The target was a bacterial YokE-like PH domain-containing protein. Its binding site combined an exposed hydrophobic loop with the neighbouring strands and the edge of a helix, and the binder was a helical miniprotein of 63 residues.

Target sequence: MRSLEEIQKEIKTLPTADIWGTRKEVKELPNILFDDEHIKAMCSGLLEGNTWLIVCTNRRILFLDRGLLYGLKQRETPIEKINSVEQKKGLVFGSIAIWDGAAKMEIKDINKDAVPPFVNAVHEQIEAYKHKGEHTTQQTQSGGSVADELTKLKKLLDDGILTQEEFNSEKKKILSK

Starting binder sequence: DEEFRRLLEEDVASLRSMTREQLKDAMGRIPFKNGRLVTEEEIDWLWDATDEEYEAFILRLIR

Computed backbone of the complex, before any changes:
């Protein structure tokens, strides 16, 4: 588990020197983050009528809201499940929309200066995940006929390297050529 | 110019639509350029402010 002091130092290095480090949700991070999980960006905004602390890590997007009655509410979206991230920037506030294929989470009233660094961090983690998957299967990535490509894709699914959803998506791309 | 005024009006409308608790929380996320945070007294003042006063306040935040 990572110490709170270490986490707070990490937060102070983020592109937007934000006041989020004193929020009570930050105190929950030592119990939530894995040892190899690092904060890439942080912001806070309005989601579904409540203010949430939103944390992008090398593993996931965390949503934290410590309420009065029920303690900490925690939601997460793994990096691999993110379909798209959109942003809007005003003079003082901005917003971020995250799509995971099933739902849209729109976070509003975010400090405008926190929005671009957060979105950039999310894109960077999505790209890192994609390259990590490519390294795992790079020896099977070769040119050839469509049948050879489908056979290699099926092997990746069978080996547990791809999810069924990823397999279906790549199969569709190969066949729609 | 016109785009700046549109954005200013949108941010004022957003602030005007908030509950008192939401306003307090939102202003805690937006420091002045010198790093100073909005005070509780300023929040109380903003709660009853006119649109023009909100605009002036936003301009101080971004300058």
């Amino acid at each position: 588990m990572r110490s709170l002091e270490e986490i707070q130092k990490e937060i102070k290095t983020l592109p937007t020197a934000d006041i989020w480090g004193t929020r009570k949700e930050v105190k929950e991070l030592p119990n939530i983050l894995f040892d190899d999980e690092h904060i890439k960006a942080m912001c806070s905004g309005l989601l579904e009528g409540n203010t949430w602390l939103i944390v992008c890590t090398n593993r996931r997007i965390l949503f934290l809201d410590r309420g009065l009655l029920y303690g900490l509410k925690q939601r997460e979206t793994p990096i691999e499940k993110i379909n798209s991230v959109e942003q809007k920037k005003g003079l003082v506030f901005g917003s971020i929309a995250i799509w995971d294929g099933a739902a849209k989470m729109e976070i509003k009233d975010i400090n405008k200066d926190a929005v671009p660094p957060f979105v950039n961090a999310v894109h960077e983690q999505i790209e890192a995940y994609k390259h990590k998957g490519e390294h795992t299967t790079q020896q099977t990535q070769s040119g050839g006929s469509v049948a050879d490509e489908l056979t290699k894709l099926k092997k990746l699914l069978d080996d547990g390297i791809l999810t069924q959803e990823e397999f279906n998506s790549e199969k569709k791309k190969i066949l729609s050529k | 110019d016109e785009e700046f005024r549109r954005l200013l009006e949108e941010d004022v409308a957003s602030l005007r639509s908030m509950t008192r608790e939401q306003l307090k929380d939102a202003m805690g996320r937006i420091p002045f350029k010198n790093g100073r945070l909005v005070t509780e007294e300023e929040i109380d003042w903003l709660w009853d402010a006119t649109d023009e006063e909100y605009e002036a306040f936003i301009l101080r935040l971004i300058r």

The target's loop ran through Gly90, Leu91 and Val92 into Phe93, with Lys88 and Asp109 on strands nearby. The binder's helices 1 and 4 packed against this loop, while helix 2 reached toward the target's Ser44, Thr51 and Asn111. Every structure and outcome described here was a computed prediction, not a laboratory measurement. Each mutant was made from, and compared with, the best design so far, called the current lead.

The first mutant changed Leu7 to Glu in helix 1 and Tyr54 to Arg in helix 4. Following these edits, predicted binding was enhanced. Leu7 had touched the target's Leu91, and Glu7 kept that contact while reaching Gly90, as its methylene groups could pack with the charged tip left in water. The binder's Asp11 also gained contact with the target's Phe93, and its Ile58 with Leu91. Position 54 had no lasting contact in either form, but the credit could not be divided. Both edits were carried forward.

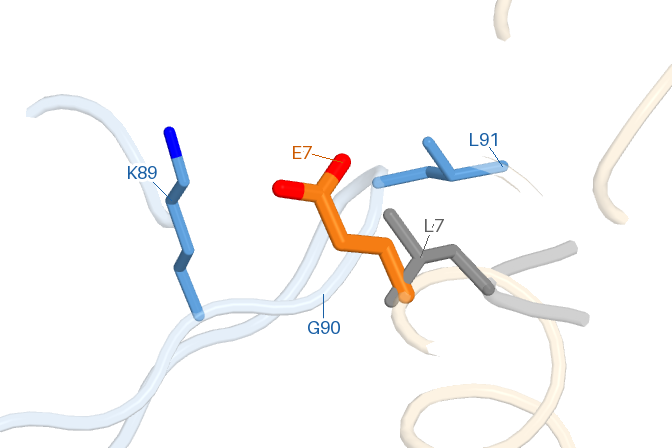
Leu7 to Glu beside the target's Lys89, Gly90 and Leu91, with the old side chain gray, the new one orange and target residues blue. Throughout, dashed lines are the polar contacts of just the one model drawn; some don't hold up in repeat predictions, and the text doesn't count them.

Under the mutant combining Glu7 to Asn and Leu15 to Lys in helix 1 with Ile62 to His in helix 4, the modelled interaction was strongly disfavoured. No reliable binding arrangement emerged. Leu15 had rested on the target's Phe93 and Ile62 on its Leu91, so polar replacements may have spoiled the hydrophobic face, although a part for Asn7 could not be excluded.

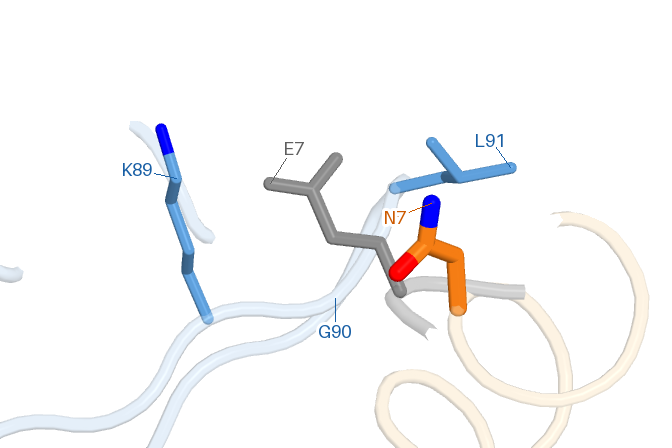
Glu7 to Asn, overlaid on the lead's pose, near the target's Lys89, Gly90 and Leu91.

Introducing Asp11 to Ser in helix 1, with Asp25 to Glu and Ala26 to Ile in helix 2, left predicted affinity about the same. Asp11 had hydrogen-bonded to the target's backbone at Leu91, Val92 and Phe93, which Ser11 only grazed. Glu25 touched the target's Thr51 without the former hydrogen bond, and the binder's Arg29 lost its bond to the backbone of Asp109. Ile26 still packed on Phe93 and perhaps compensated, but the contacts did not explain why these losses cost so little. The current lead was retained.

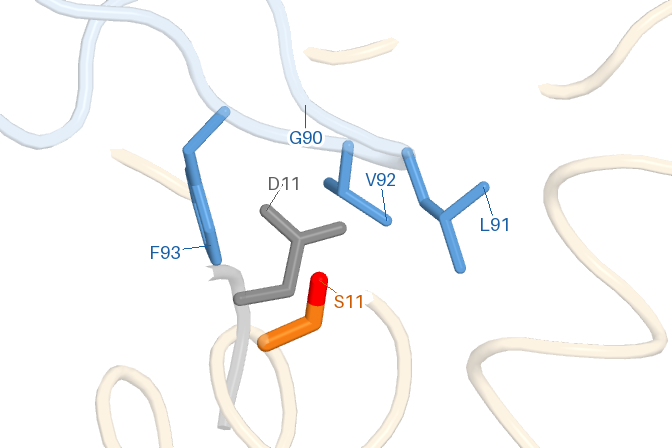
Asp11 to Ser against the target's loop from Gly90 to Phe93.

After Leu8 to Tyr in helix 1 and Arg29 to Phe in helix 2, computed affinity fell sharply, and the binder could not be placed with confidence. Leu8 had packed on the target's Leu91. Arg29 had lain against the target's Trp20 and Ser44, bonding to the backbone of Asp109 and, through its own backbone, to Asn111. A phenyl ring cannot donate hydrogen bonds as arginine does, though crowding by Tyr8 was also possible.

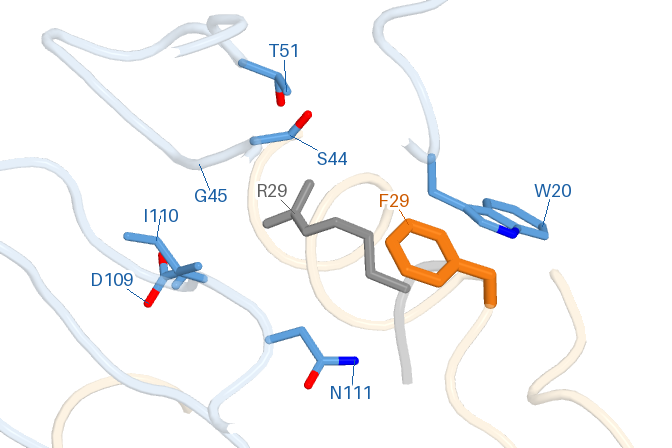
Arg29 to Phe, overlaid on the lead's pose, among the target's Trp20, Ser44, Asp109 and Asn111.

Following Glu3 to Arg, Phe4 to His and Glu7 to Asp, all in helix 1, predicted binding was essentially unaltered. Position 3 remained away from the target, His4 packed on the target's Leu91 as Phe4 had, and Asp7 preserved the contacts with Gly90 and Leu91. This end of the helix appeared to accept polar side chains that still covered the loop. The edits were not kept.

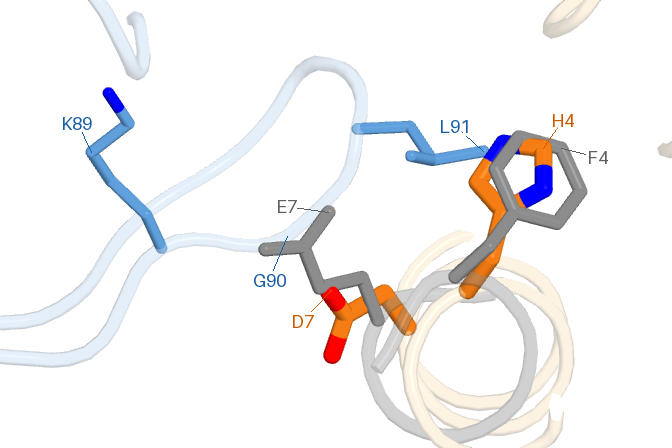
Glu7 to Asp and Phe4 to His near the target's Lys89, Gly90 and Leu91.

With Glu10 to Tyr in helix 1, Arg29 to Asn in helix 2 and Ile58 to Leu in helix 4, the predicted interaction was heavily disfavoured, leaving no dependable model of the complex. Glu10 had only brushed the target around Lys88, and the exchange at position 58, against the target's Leu91, was conservative. Suspicion therefore fell on Asn29, which can donate hydrogen bonds but lacks arginine's reach and charge.

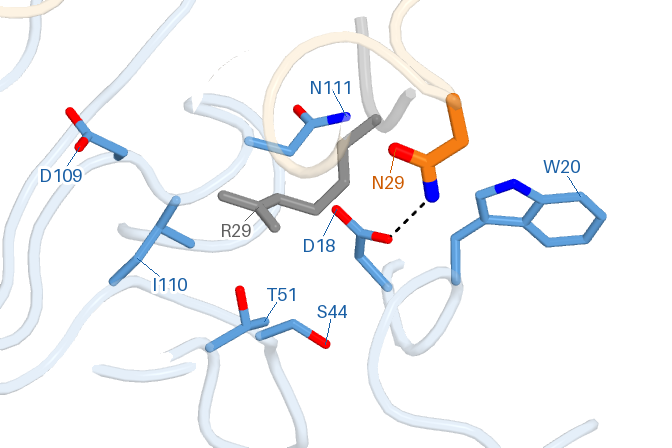
Arg29 to Asn near the target's Trp20, Ser44, Asp109 and Asn111.

Introducing Pro31 to Arg alone, in the loop after helix 2, left modelled affinity roughly unchanged. Neither residue made a persistent contact with the target. The binder's Asp11 and Ser14 slipped off the target's Phe93 at no evident cost, suggesting that those contacts were dispensable. The current lead stood.

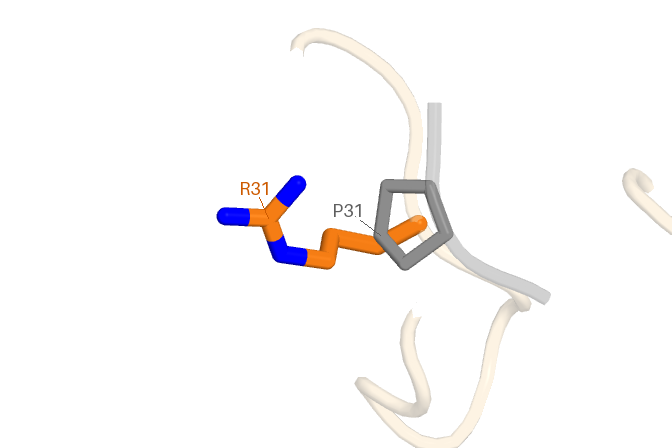
Pro31 to Arg, with no target residue close enough to be drawn.

Predicted affinity after Ala26 to Gly, in helix 2, decreased. The alanine methyl group had packed on the target's Phe93, and glycine left nothing in its place. The binder's Asp25 also lost its packing on the target's Thr51, and Arg29 its bond to the backbone of Asp109. Because glycine favours helices poorly, the edit probably loosened this segment as well as removing a hydrophobic contact. Alanine was kept.

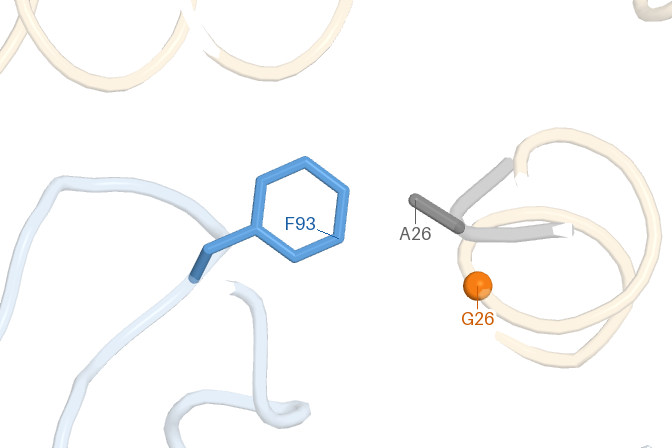
Ala26 to Gly beside the target's Phe93.

Following Asp11 to Met in helix 1, Asp25 to Met in helix 2 and Leu37 to Met in a loop, predicted binding was greatly reduced, with no credible docked structure. Leu37 had lain outside the interface, but the aspartates had bonded to the target's loop backbone and Thr51, respectively. Since the Ser11 and Glu25 mutant had weathered the loss of those bonds, the likelier trouble was placing long nonpolar side chains against polar groups.

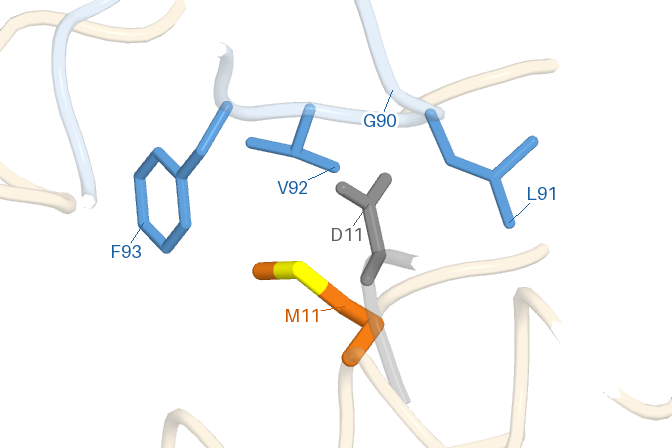
Asp11 to Met against the target's Gly90, Leu91, Val92 and Phe93.

Under Asp11 to Trp in helix 1, Met18 to Lys in the following loop and Gly28 to Tyr in helix 2, the computed interaction was strongly disfavoured. The binder found no trustworthy position. An indole may have been too large for the place of Asp11 against the target's loop. Lys18 also put a charge where methionine had packed on the target's Phe93 and Asp109, and Tyr28 added bulk where glycine had skimmed its Trp20.

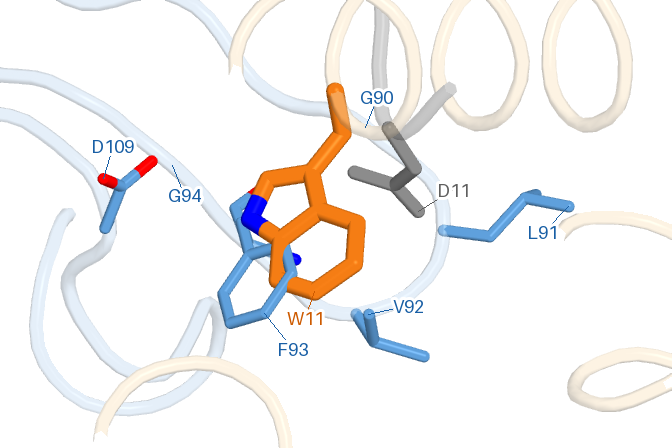
Asp11 to Trp, overlaid on the lead's pose, beside the target's Gly90 to Gly94 and Asp109.

Introducing Glu7 to Trp in helix 1 and Gln22 to His in helix 2 greatly decreased predicted affinity, and the geometry of the complex became uncertain. Gln22 had packed on the target's Leu46 and hydrogen-bonded to the backbone of Gly49, a fit that a rigid imidazole might not reproduce. Alternatively, Trp7 may have crowded the target's Gly90 and Leu91, where only smaller side chains had been accommodated.

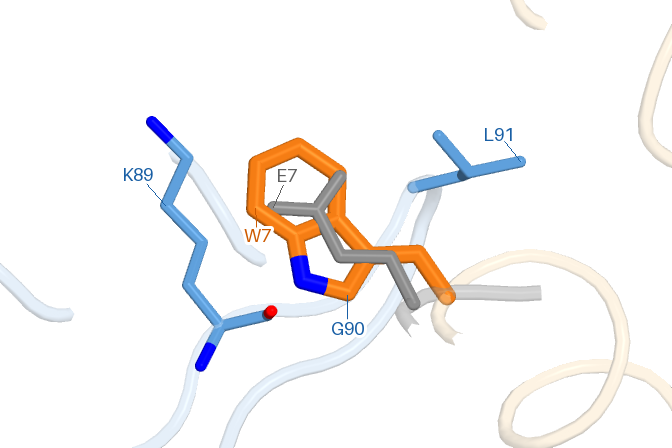
Glu7 to Trp near the target's Lys89, Gly90 and Leu91.

After Met27 to Ser and Arg29 to Lys, both in helix 2, modelled affinity dropped steeply, and no convincing complex was obtained. Serine was probably too short to replace methionine's packing on the target's Phe93. Lysine preserved the charge at position 29, but not the flat guanidinium group that can donate hydrogen bonds in several directions. Either loss could have been responsible.

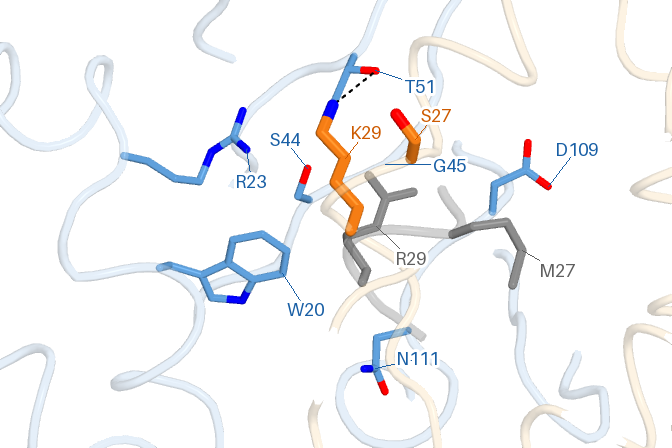
Arg29 to Lys and Met27 to Ser, with the target's Trp20, Ser44, Asp109 and Asn111.

Following Glu10 to Ser and Asp11 to Lys in helix 1, predicted binding was much reduced, and the binder had no well-defined placement. Glu10 had made only glancing contact near the target's Lys88. Lys11, however, put a long, positive hydrogen-bond donor where a compact acceptor had met the target's loop backbone. Read alongside the methionine and tryptophan mutants, this suggested that position 11 needed to be small and polar.

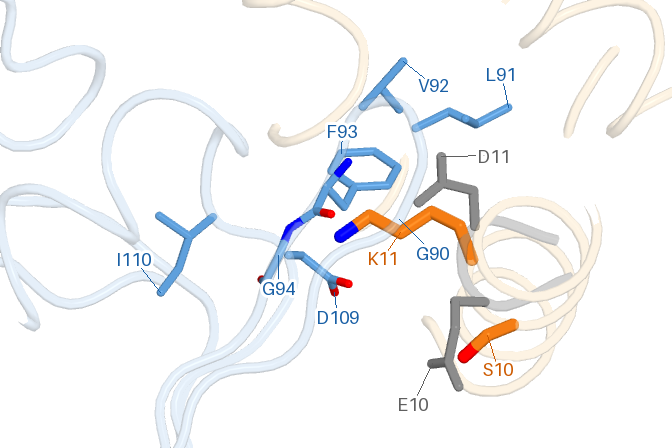
Asp11 to Lys and Glu10 to Ser, overlaid on the lead's pose, near the target's Gly90 to Gly94 and Asp109.

With Gln22 to Ile and Arg29 to Thr in helix 2, the modelled interaction was strongly disfavoured, again without a reliable structure. Isoleucine could not make glutamine's hydrogen bond to the target's Gly49, and threonine was unlikely to reach the backbone of Asp109. Both are also branched at the beta carbon, which may have weakened the helix.

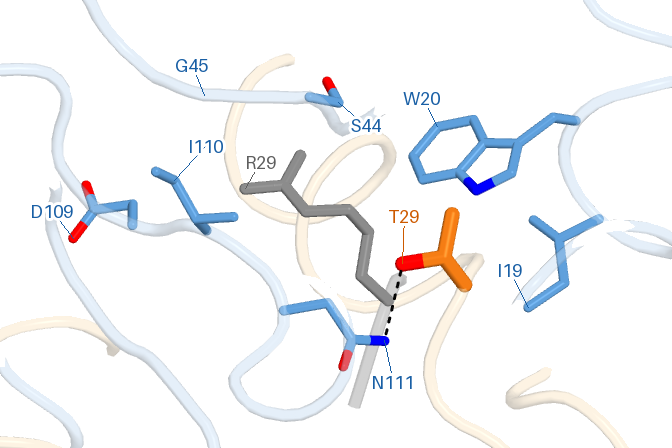
Arg29 to Thr near the target's Trp20, Ser44, Asp109 and Asn111.

Introducing Phe4 to Leu in helix 1 and Arg29 to Ile in helix 2 sharply lowered computed affinity, and no binding mode could be trusted. Leucine should have suited the contact with the target's Leu91, where even histidine had been tolerated. The more probable cause was Ile29, a short hydrocarbon side chain with nothing to offer the backbone of the target's Asp109.

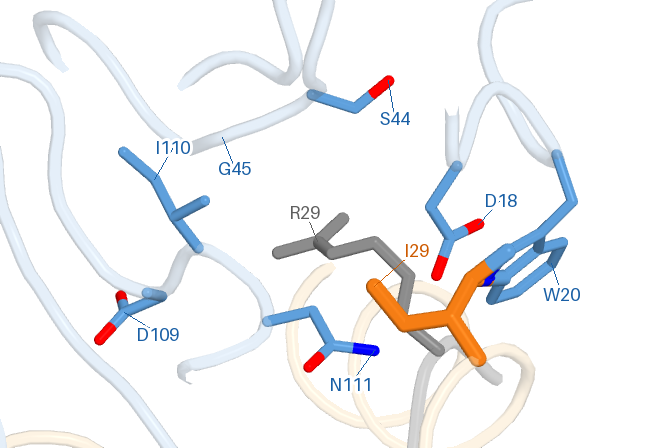
Arg29 to Ile near the target's Trp20, Ser44, Asp109 and Asn111.

Predicted affinity after Leu61 to Met, in helix 4, increased. Both residues packed on the target's Val92, and the backbone of the binder's Arg29 actually lost its hydrogen bond to Asn111, so the contacts alone did not account for the gain. The flexible, unbranched methionine may have fitted more closely around the valine. This mutant became the current lead.

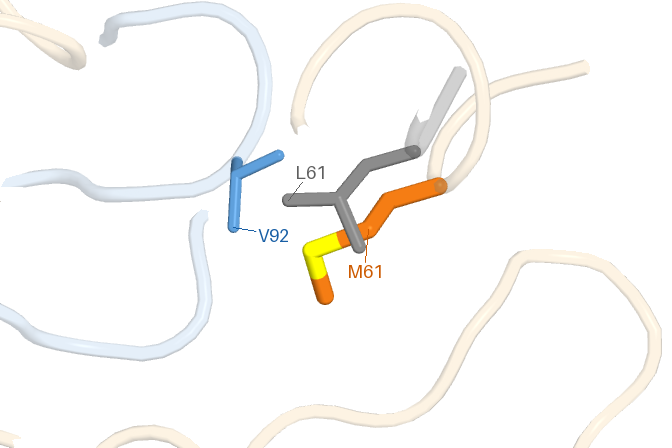
Leu61 to Met beside the target's Val92.

Following Glu10 to Asp in helix 1 and Arg29 to Lys in helix 2, predicted binding was greatly reduced. Glu10 had formed a salt bridge with the target's Lys88 in the current lead, and Asp10 kept it. Arg29 had packed on the target's Trp20 and Ser44 and bonded to the backbones of Ser44 and Asp109. Lys29 still bonded to Ser44, gained a salt bridge with the target's Asp18 and restored the backbone bond to Asn111, but it gave up Trp20 and Asp109. Apparently a new ion pair could not replace arginine's particular fit, although the edits were not separated.

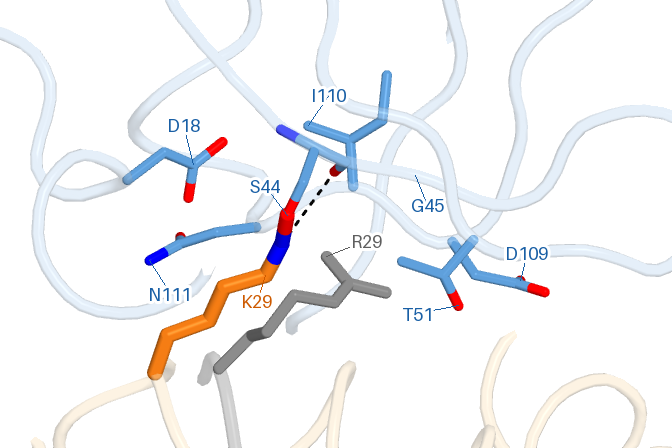
Arg29 to Lys among the target's Asp18, Ser44, Asp109 and Asn111.

Under the loop edits Pro31 to Arg and Asn34 to Ser, with Glu55 to Gln in helix 4, the predicted interaction was largely unaffected. Pro31 had grazed the target's Asn111, whereas Arg31 formed a salt bridge with its Asp18. Positions 34 and 55 stayed clear of the target. Contact with the target's Phe93 was gained by the binder's Ala26 but lost by Asp11, Ser14 and Met27. An exposed salt bridge competes with water, which may explain the lack of benefit. The current lead was retained.

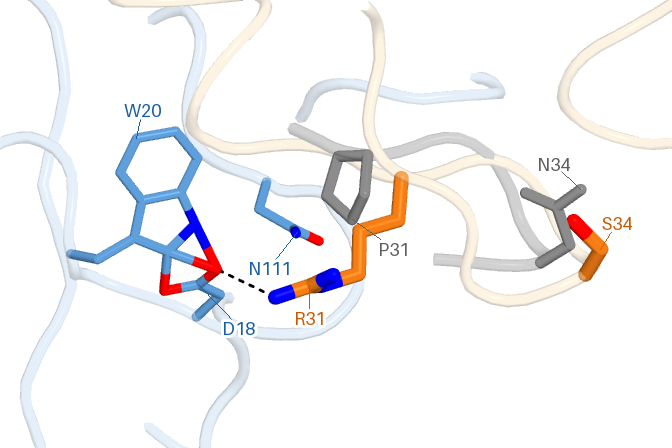
Pro31 to Arg and Asn34 to Ser, with the target's Asp18, Trp20 and Asn111.

Introducing Glu7 to Gln and Ser14 to Asp in helix 1, together with Pro31 to Arg in the loop, increased predicted affinity. Gln7 kept the packing on the target's Gly90 and Leu91. Asp14 left the target's Phe93 for Asp109, despite their like charges, and Arg31 only skirted the target's Asp18 and Ile19. The binder's Arg29 gained packing on Ile19 and Gly45, and Ala26 met Phe93 as Asp11, Leu15 and Met27 withdrew from it. Better seating of helix 2 was a possible explanation, but no single edit could be credited. All three were carried forward.

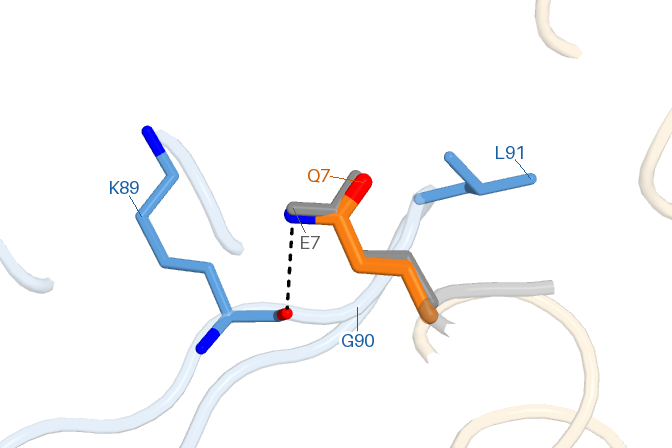
Glu7 to Gln near the target's Lys89, Gly90 and Leu91.

This mutant was the best design overall, with a confidently modelled interface and predicted binding far better than at the start. It differed from the starting binder by Leu7 to Gln, Ser14 to Asp, Pro31 to Arg, Tyr54 to Arg and Leu61 to Met.

Final binder sequence: DEEFRRQLEEDVADLRSMTREQLKDAMGRIRFKNGRLVTEEEIDWLWDATDEEREAFILRMIR

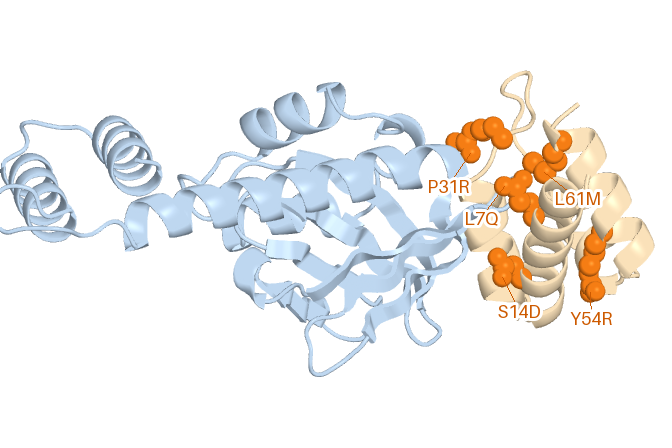
The final complex, with the target pale blue, the binder pale orange and side chains that differ from the start as orange spheres.

The predictions favoured a binder that enclosed the target's Leu91, Val92 and Phe93 in nonpolar side chains. The binder's Phe4, Leu8, Ile58 and Ile62 covered Leu91; Ile30 and Met61 covered Val92, with methionine preferred to leucine at 61; and Met18, Ala26 and Ile30 covered Phe93. Position 26 needed at least a methyl group, whereas position 7, at the rim, accepted glutamate, aspartate or glutamine.

Around this core, the models favoured a small polar residue at binder position 11 against the target's loop backbone, Gln22 against its Gly49 and Asp25 against its Thr51. Most consistently, they favoured arginine at 29, reaching the backbone of the target's Asp109. Every mutant lacking it fared far worse, even with lysine, though each also carried other edits. The predictions argued against replacing Arg29, putting glycine at 26 or expecting an added salt bridge to suffice and, more tentatively, against large side chains at 11 and polar substitutions deep in the hydrophobic face.